Minibinder variants against an IclR family regulator

The target is an IclR family transcriptional regulator from Persephonella.

Target sequence: MLFVFKKLRLKLNILTGRNMANQALEDALNIIEILGKEYSMGVSELSKILKLNKNKVFRIIATLELKGLVELDQETGKYKLGTNFIKLEYAYIKSLPFIEIAKPVLRALRQELDETVYLSIPHKKDVIYIYEEQTRKPVIIKSRLAKRFKASKTAAGKVLKRAKKEVGFIYEYEIHPEEEISEIATIVRDEFYHPLAAVSIIAPMYRTPPEKMEGEIKDKIISAAEEITELLAPTFSI

Starting binder sequence: GKMTKEQRYQVAFVARKAFEEYEITSPDIKYMLQSVIEEKVIKKFDKGEINMDQALEQARQIVKDYAQ

Every structure and every change in binding described here is predicted, not measured.

The first candidate alters the binder by Q34F, and its predicted grip on the target loosens greatly. In the starting design, binder Gln34 in helix 2 hydrogen-bonds to the backbone of target Glu191 and rests against target Phe192 and Phe236. The variant cannot be placed reliably on the target, so its contacts are unknown, though a rigid ring may be too bulky here. The starting design remains the parent sequence.

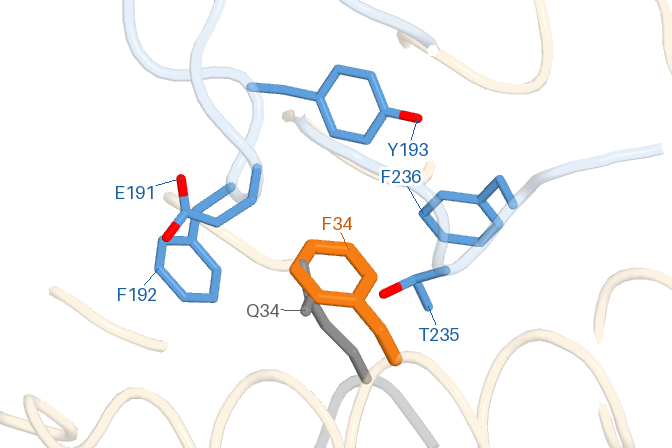
Q34F near target Glu191, Phe192 and Phe236, with the old side chain gray, the new one orange and target residues blue. Each close-up shows one of several predicted models, with close polar atoms joined by dashes; a bond that most other predictions lack is treated as absent in the text.

For R16Y, in helix 1, the direction of predicted binding is sharply upward. Binder Arg16 lies against target Lys164, Tyr193 and His194 and makes backbone hydrogen bonds there, but it sits close to the like charge of target Arg189. Tyrosine gives up those bonds, keeps the packing and reaches target Pro195, while binder Lys17 gains a hydrogen bond to the backbone of target Lys164. Relief of repulsion and broader packing probably both help. The edit enters the parent sequence.

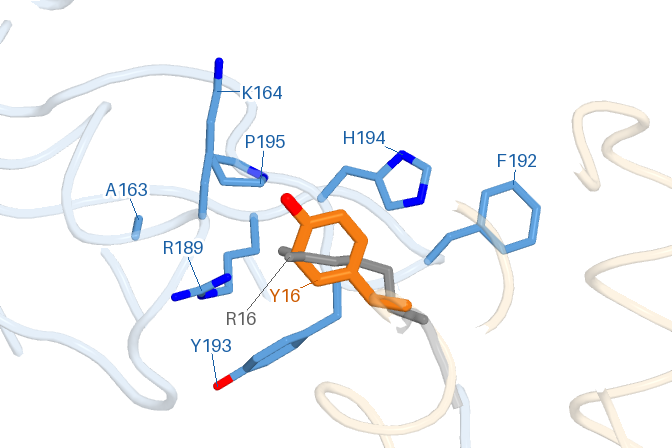
R16Y beside target Lys164, Arg189, Tyr193, His194 and Pro195.

The candidate carrying R8Q and F13V is predicted to be strongly affinity-lowering. In helix 1, binder Arg8 only grazes target Phe236, Ser237 and Ile238, whereas binder Phe13 covers target Tyr193 and the stretch from Lys164 to Val167. No dependable pose emerges for the variant. Losing the large ring is the likelier cause, but this candidate does not separate the edits.

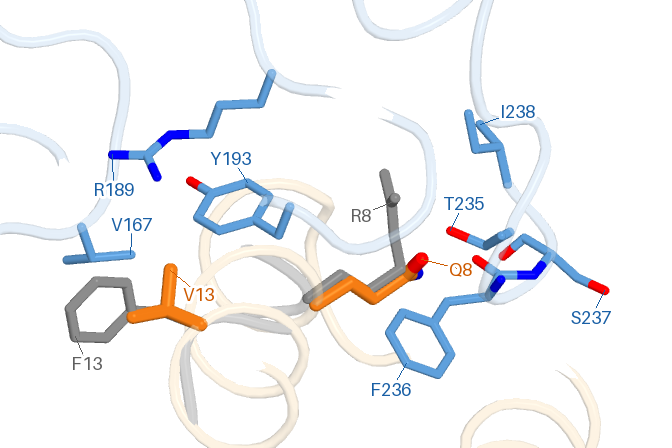
F13V and R8Q, overlaid on the parent's pose, with target Val167, Tyr193 and Phe236.

Taken together, K2L and Y9N appear binding-neutral in the prediction. Binder position 2, in a loop, has no lasting target contact with either side chain. Binder Tyr9, in helix 1, touches target Phe169, Tyr193 and Glu226 and hydrogen-bonds to target Glu226 and Glu230; asparagine keeps only the Tyr193 contact. The contacts do not explain why so much can be lost at so little cost. Neither edit is kept.

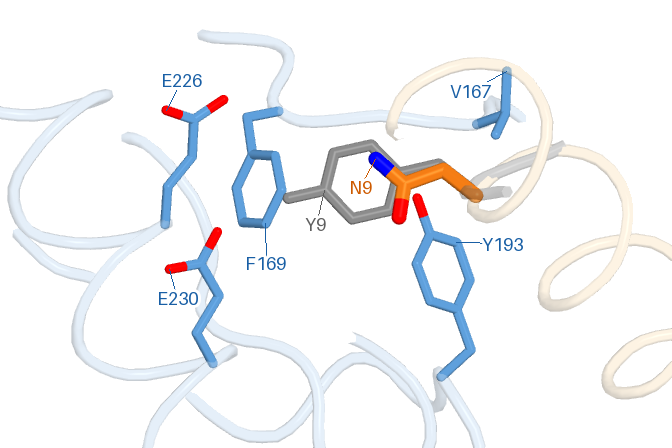
Y9N with target Phe169, Tyr193, Glu226 and Glu230.

With Y16R and Y31F, the binder is expected to bind far less avidly. The first edit removes the ring lying against target Tyr193, His194 and Pro195. The second removes the hydroxyl of binder Tyr31, a helix 2 residue that hydrogen-bonds to target Glu191. The new binding arrangement is uncertain. Arginine has already fared much worse at position 16, so that reversal could suffice, leaving the share of Y31F unknown.

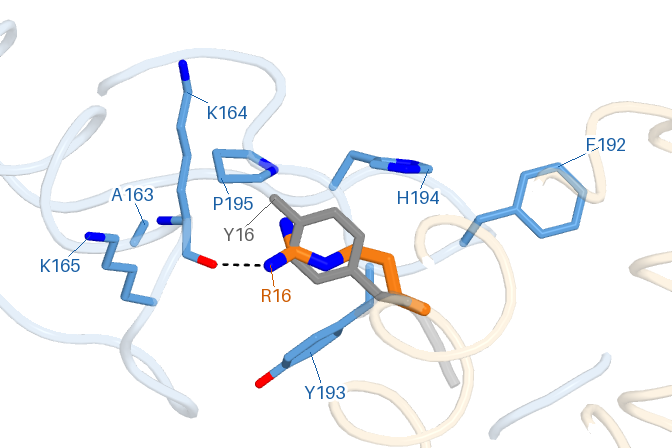
Y16R among target Lys164, Tyr193, His194 and Pro195.

As a result of Q34M, predicted affinity is neither appreciably gained nor lost. Methionine drops the hydrogen bond to the backbone of target Glu191 and the contact with target Thr235, but still lies against target Phe192 and Phe236. Set beside Q34F, this suggests that a slim, flexible side chain matters more here than the hydrogen bond. The parent sequence retains Gln34.

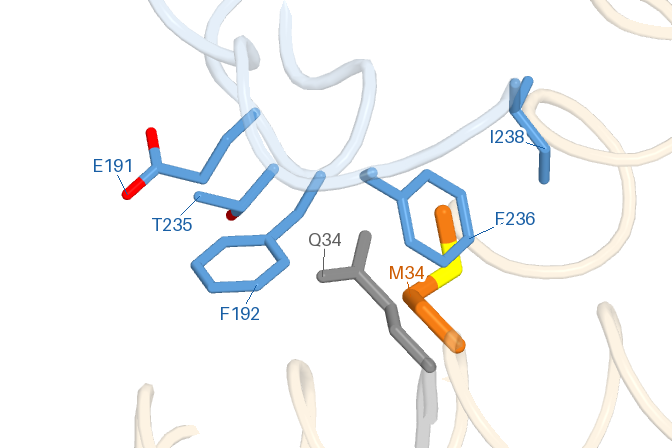
Q34M with target Glu191, Phe192, Thr235 and Phe236.

The binder is next altered by R8K, and its modelled grip stays about as it was. Where arginine skims the end of the target chain, lysine settles against target Phe236 and hydrogen-bonds to the backbone of target Ser237. Binder Ala12 also picks up target Thr235. These added contacts bring no clear benefit, and the parent sequence is unchanged.

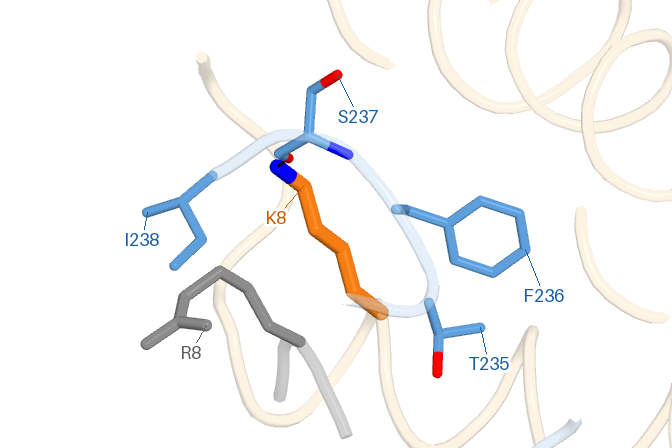
R8K beside target Thr235, Phe236, Ser237 and Ile238.

For F13Y, predicted binding moves downward. Binder Tyr13 still covers target Lys165, Glu166, Val167 and Tyr193 and adds a hydrogen bond to the Lys165 backbone, but loses contact with target Lys164. The hydroxyl may shift the ring, or cost more to strip of water than its new bond repays. Phe13 stays in the parent sequence.

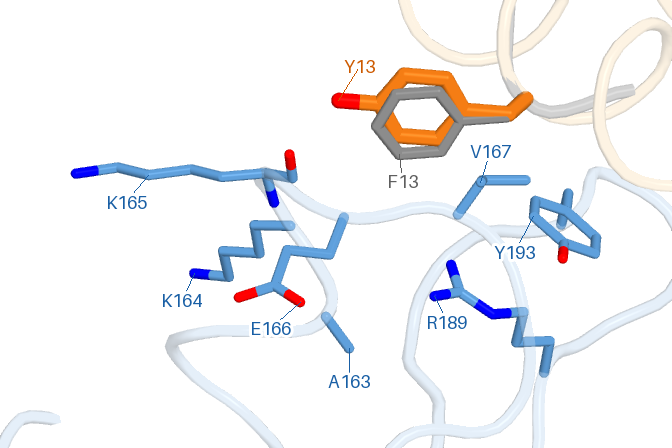
F13Y with target Lys164, Lys165, Glu166, Val167 and Tyr193.

The candidate combining R8K and D46N is predicted to be affinity-enhancing. Binder Lys8 now meets target Thr235 and Phe236 and hydrogen-bonds to the backbone of target Ile238. In helix 2, binder Asn46 brushes Ile238, where aspartate had no stable contact. Binder Glu38 gains hydrogen bonds to target Ser237 and the Ile238 backbone, and binder Tyr9 reaches Thr235, while binder Ala12 and Gln34 lose Phe236. Since R8K alone was neutral, the gain seems to require D46N, by itself or with the lysine. Removing a negative charge near the target's C-terminus may let that segment settle. Both edits join the parent sequence.

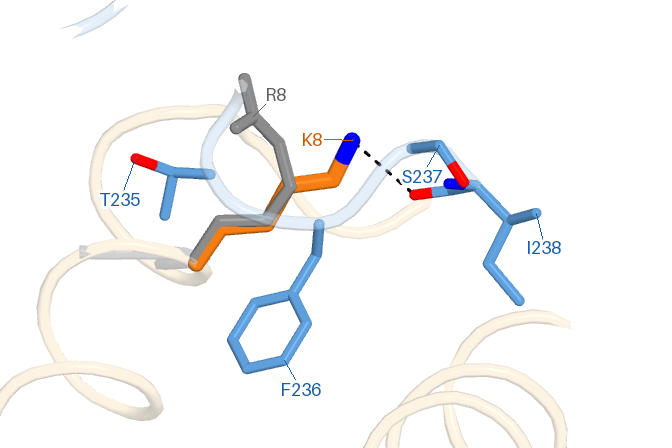
R8K with target residues Thr235 through Ile238.

Taken on its own, K17I appears to disfavor binding in the prediction. Binder Lys17, in helix 1, hydrogen-bonds to the backbone of target Lys164. The isoleucine side chain cannot donate that bond and scarcely reaches the residue, and binder Phe13 loses its Lys164 contact too. A long donor here probably helps hold this edge of the interface closed.

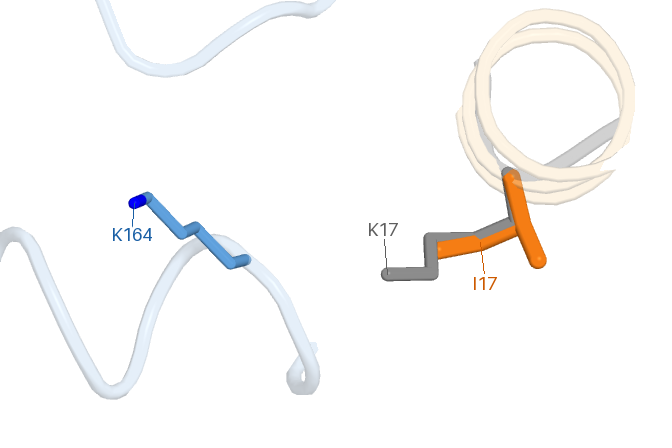
K17I beside target Lys164, with the parent overlaid on the new pose.

With F13Q, the binder is expected to bind much less avidly. The ring that spans target Lys164 to Val167 and Tyr193 gives way to a flexible polar amide, and the variant has no trustworthy pose. Together with the tyrosine and valine candidates, this suggests that the site prefers a large, wholly nonpolar side chain.

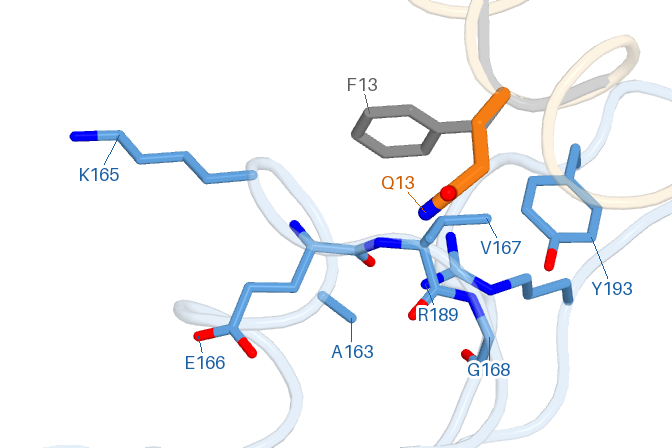
F13Q, overlaid on the parent's pose, with target Lys165, Glu166, Val167 and Tyr193.

As a result of K30M and Y31F, both in helix 2, a great deal of predicted affinity is lost. Binder Met30 keeps the lysine's contact with target Phe192 and adds target His194. Binder Phe31 still rests on target Glu191 and Phe192 but has no hydrogen bond to the glutamate. Farther off, binder Lys8 loses its bond to target Ile238, and binder Tyr9 its packing against target Glu226 and Thr235. A new salt bridge from binder Lys5 to target Glu230 and a contact from binder Gln10 to target Val167 do not compensate. Depriving Glu191 of a polar partner is a plausible cause, but neither edit is tested alone.

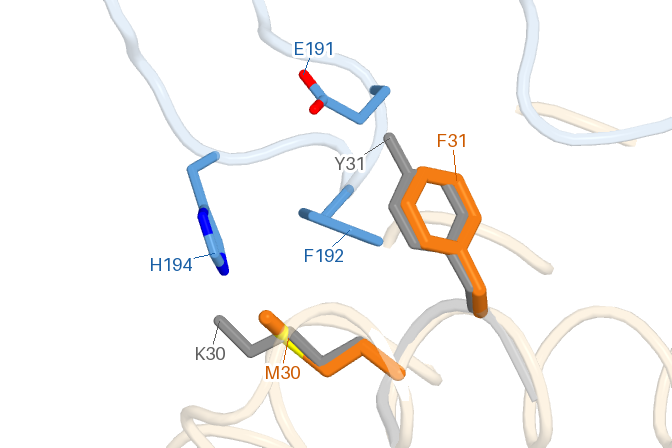
Y31F and K30M with target Glu191, Phe192 and His194.

Altering the binder by I42F loosens its predicted grip. Binder Ile42, in helix 2, touches target Phe236 and Ile238, whereas phenylalanine touches only Phe236. Binder Glu38 loses a hydrogen bond to target Ser237, and binder Tyr9 and Tyr16 lose target Thr235 and Lys164, respectively. In exchange, binder Ala12 and Gln34 regain Phe236, and binder Lys5 pairs with target Glu230. The larger ring seems to shift the interface into a poorer fit.

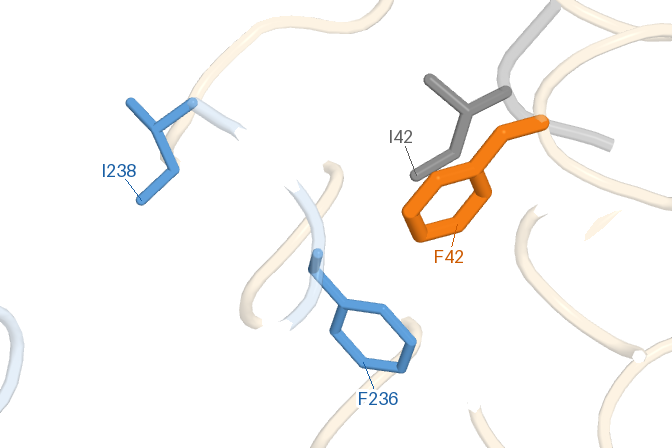
I42F beside target Phe236 and Ile238.

For Y31R, the direction of predicted binding is upward. Binder Arg31 replaces the tyrosine's hydrogen bond to target Glu191 with a salt bridge and still lies against target Phe192. Arginine likely suits this spot because it offers a charge to the acid and a long, flat-ended side chain to the ring. Although binder Tyr9 loses its hydrogen bond to target Glu230, this candidate becomes the parent sequence.

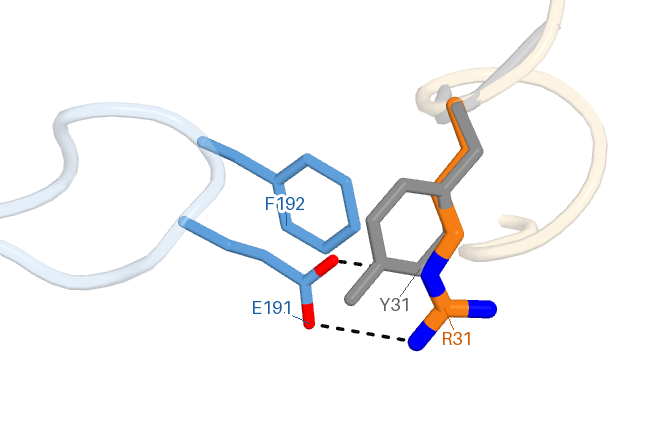
Y31R with target Glu191 and Phe192.

The candidate with K30A and I37T is computed to be strongly affinity-lowering. Both helix 2 positions keep their partners, target Phe192 for position 30 and target Phe236 for position 37, so the contacts alone do not explain the drop. Smaller side chains may cover these rings less fully, and threonine brings a hydroxyl to a nonpolar contact. Either edit, or both, could be responsible.

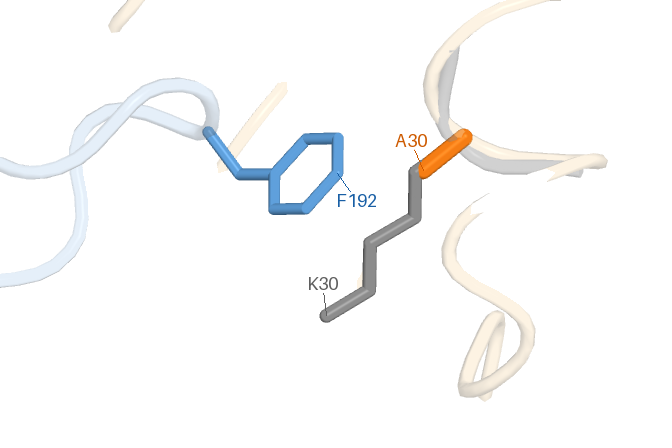
K30A beside target Phe192.

Taken on its own, Q10L appears to disfavor modelled binding. Binder Gln10, in helix 1, makes only glancing contact with target Val167. Leucine packs against that valine, and binder Tyr9 recovers its hydrogen bond to target Glu230. Both changes look helpful, so the contacts leave this outcome unexplained. The edit is not kept.

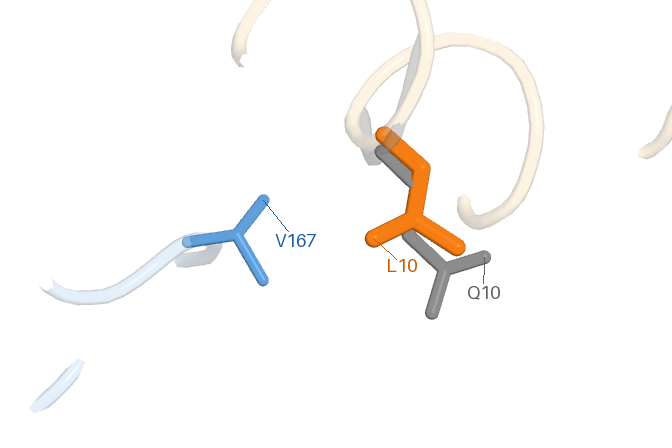
Q10L beside target Val167.

The best design of the series carries R8K, R16Y, Y31R and D46N. Its interface is modelled with confidence, and it is predicted to bind far better than the starting design.

Final binder sequence: GKMTKEQKYQVAFVAYKAFEEYEITSPDIKRMLQSVIEEKVIKKFNKGEINMDQALEQARQIVKDYAQ

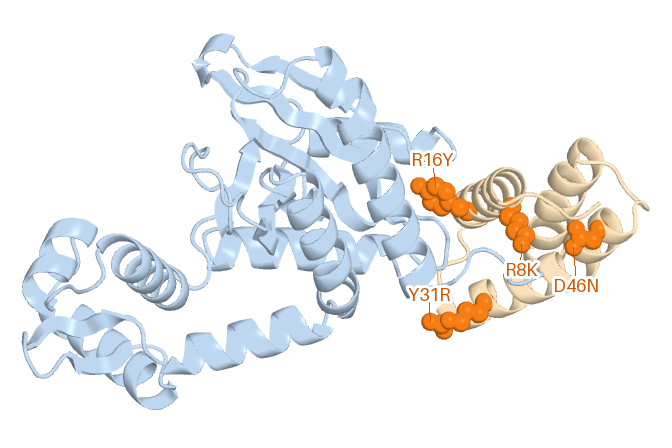
The final complex, with the target pale blue, the binder pale orange and the side chains that differ from the start as orange spheres.

The predictions favor a binder that covers target Phe192, Tyr193 and Phe236 and matches the charges around them. On binder helix 1, they favor phenylalanine at 13 and tyrosine at 16, both against target Lys164 and Tyr193, and a long donor such as lysine at 17. On helix 2, they favor arginine at 31 to pair with target Glu191, a flexible glutamine or methionine at 34, and isoleucine at 42 against target Phe236 and Ile238. Near the target's C-terminus they favor binder Lys8 together with Asn46, with binder Glu38 supplying hydrogen bonds. Binder Lys30 and Ile37 are best retained, though that evidence comes only from paired edits, while binder positions 2 and 9 appear tolerant.

The predictions argue against arginine at binder position 16 near target Arg189, smaller or more polar residues at 13, phenylalanine at 34 or 42, isoleucine at 17 and leucine at 10. They also show that an added contact does not by itself mean better predicted binding.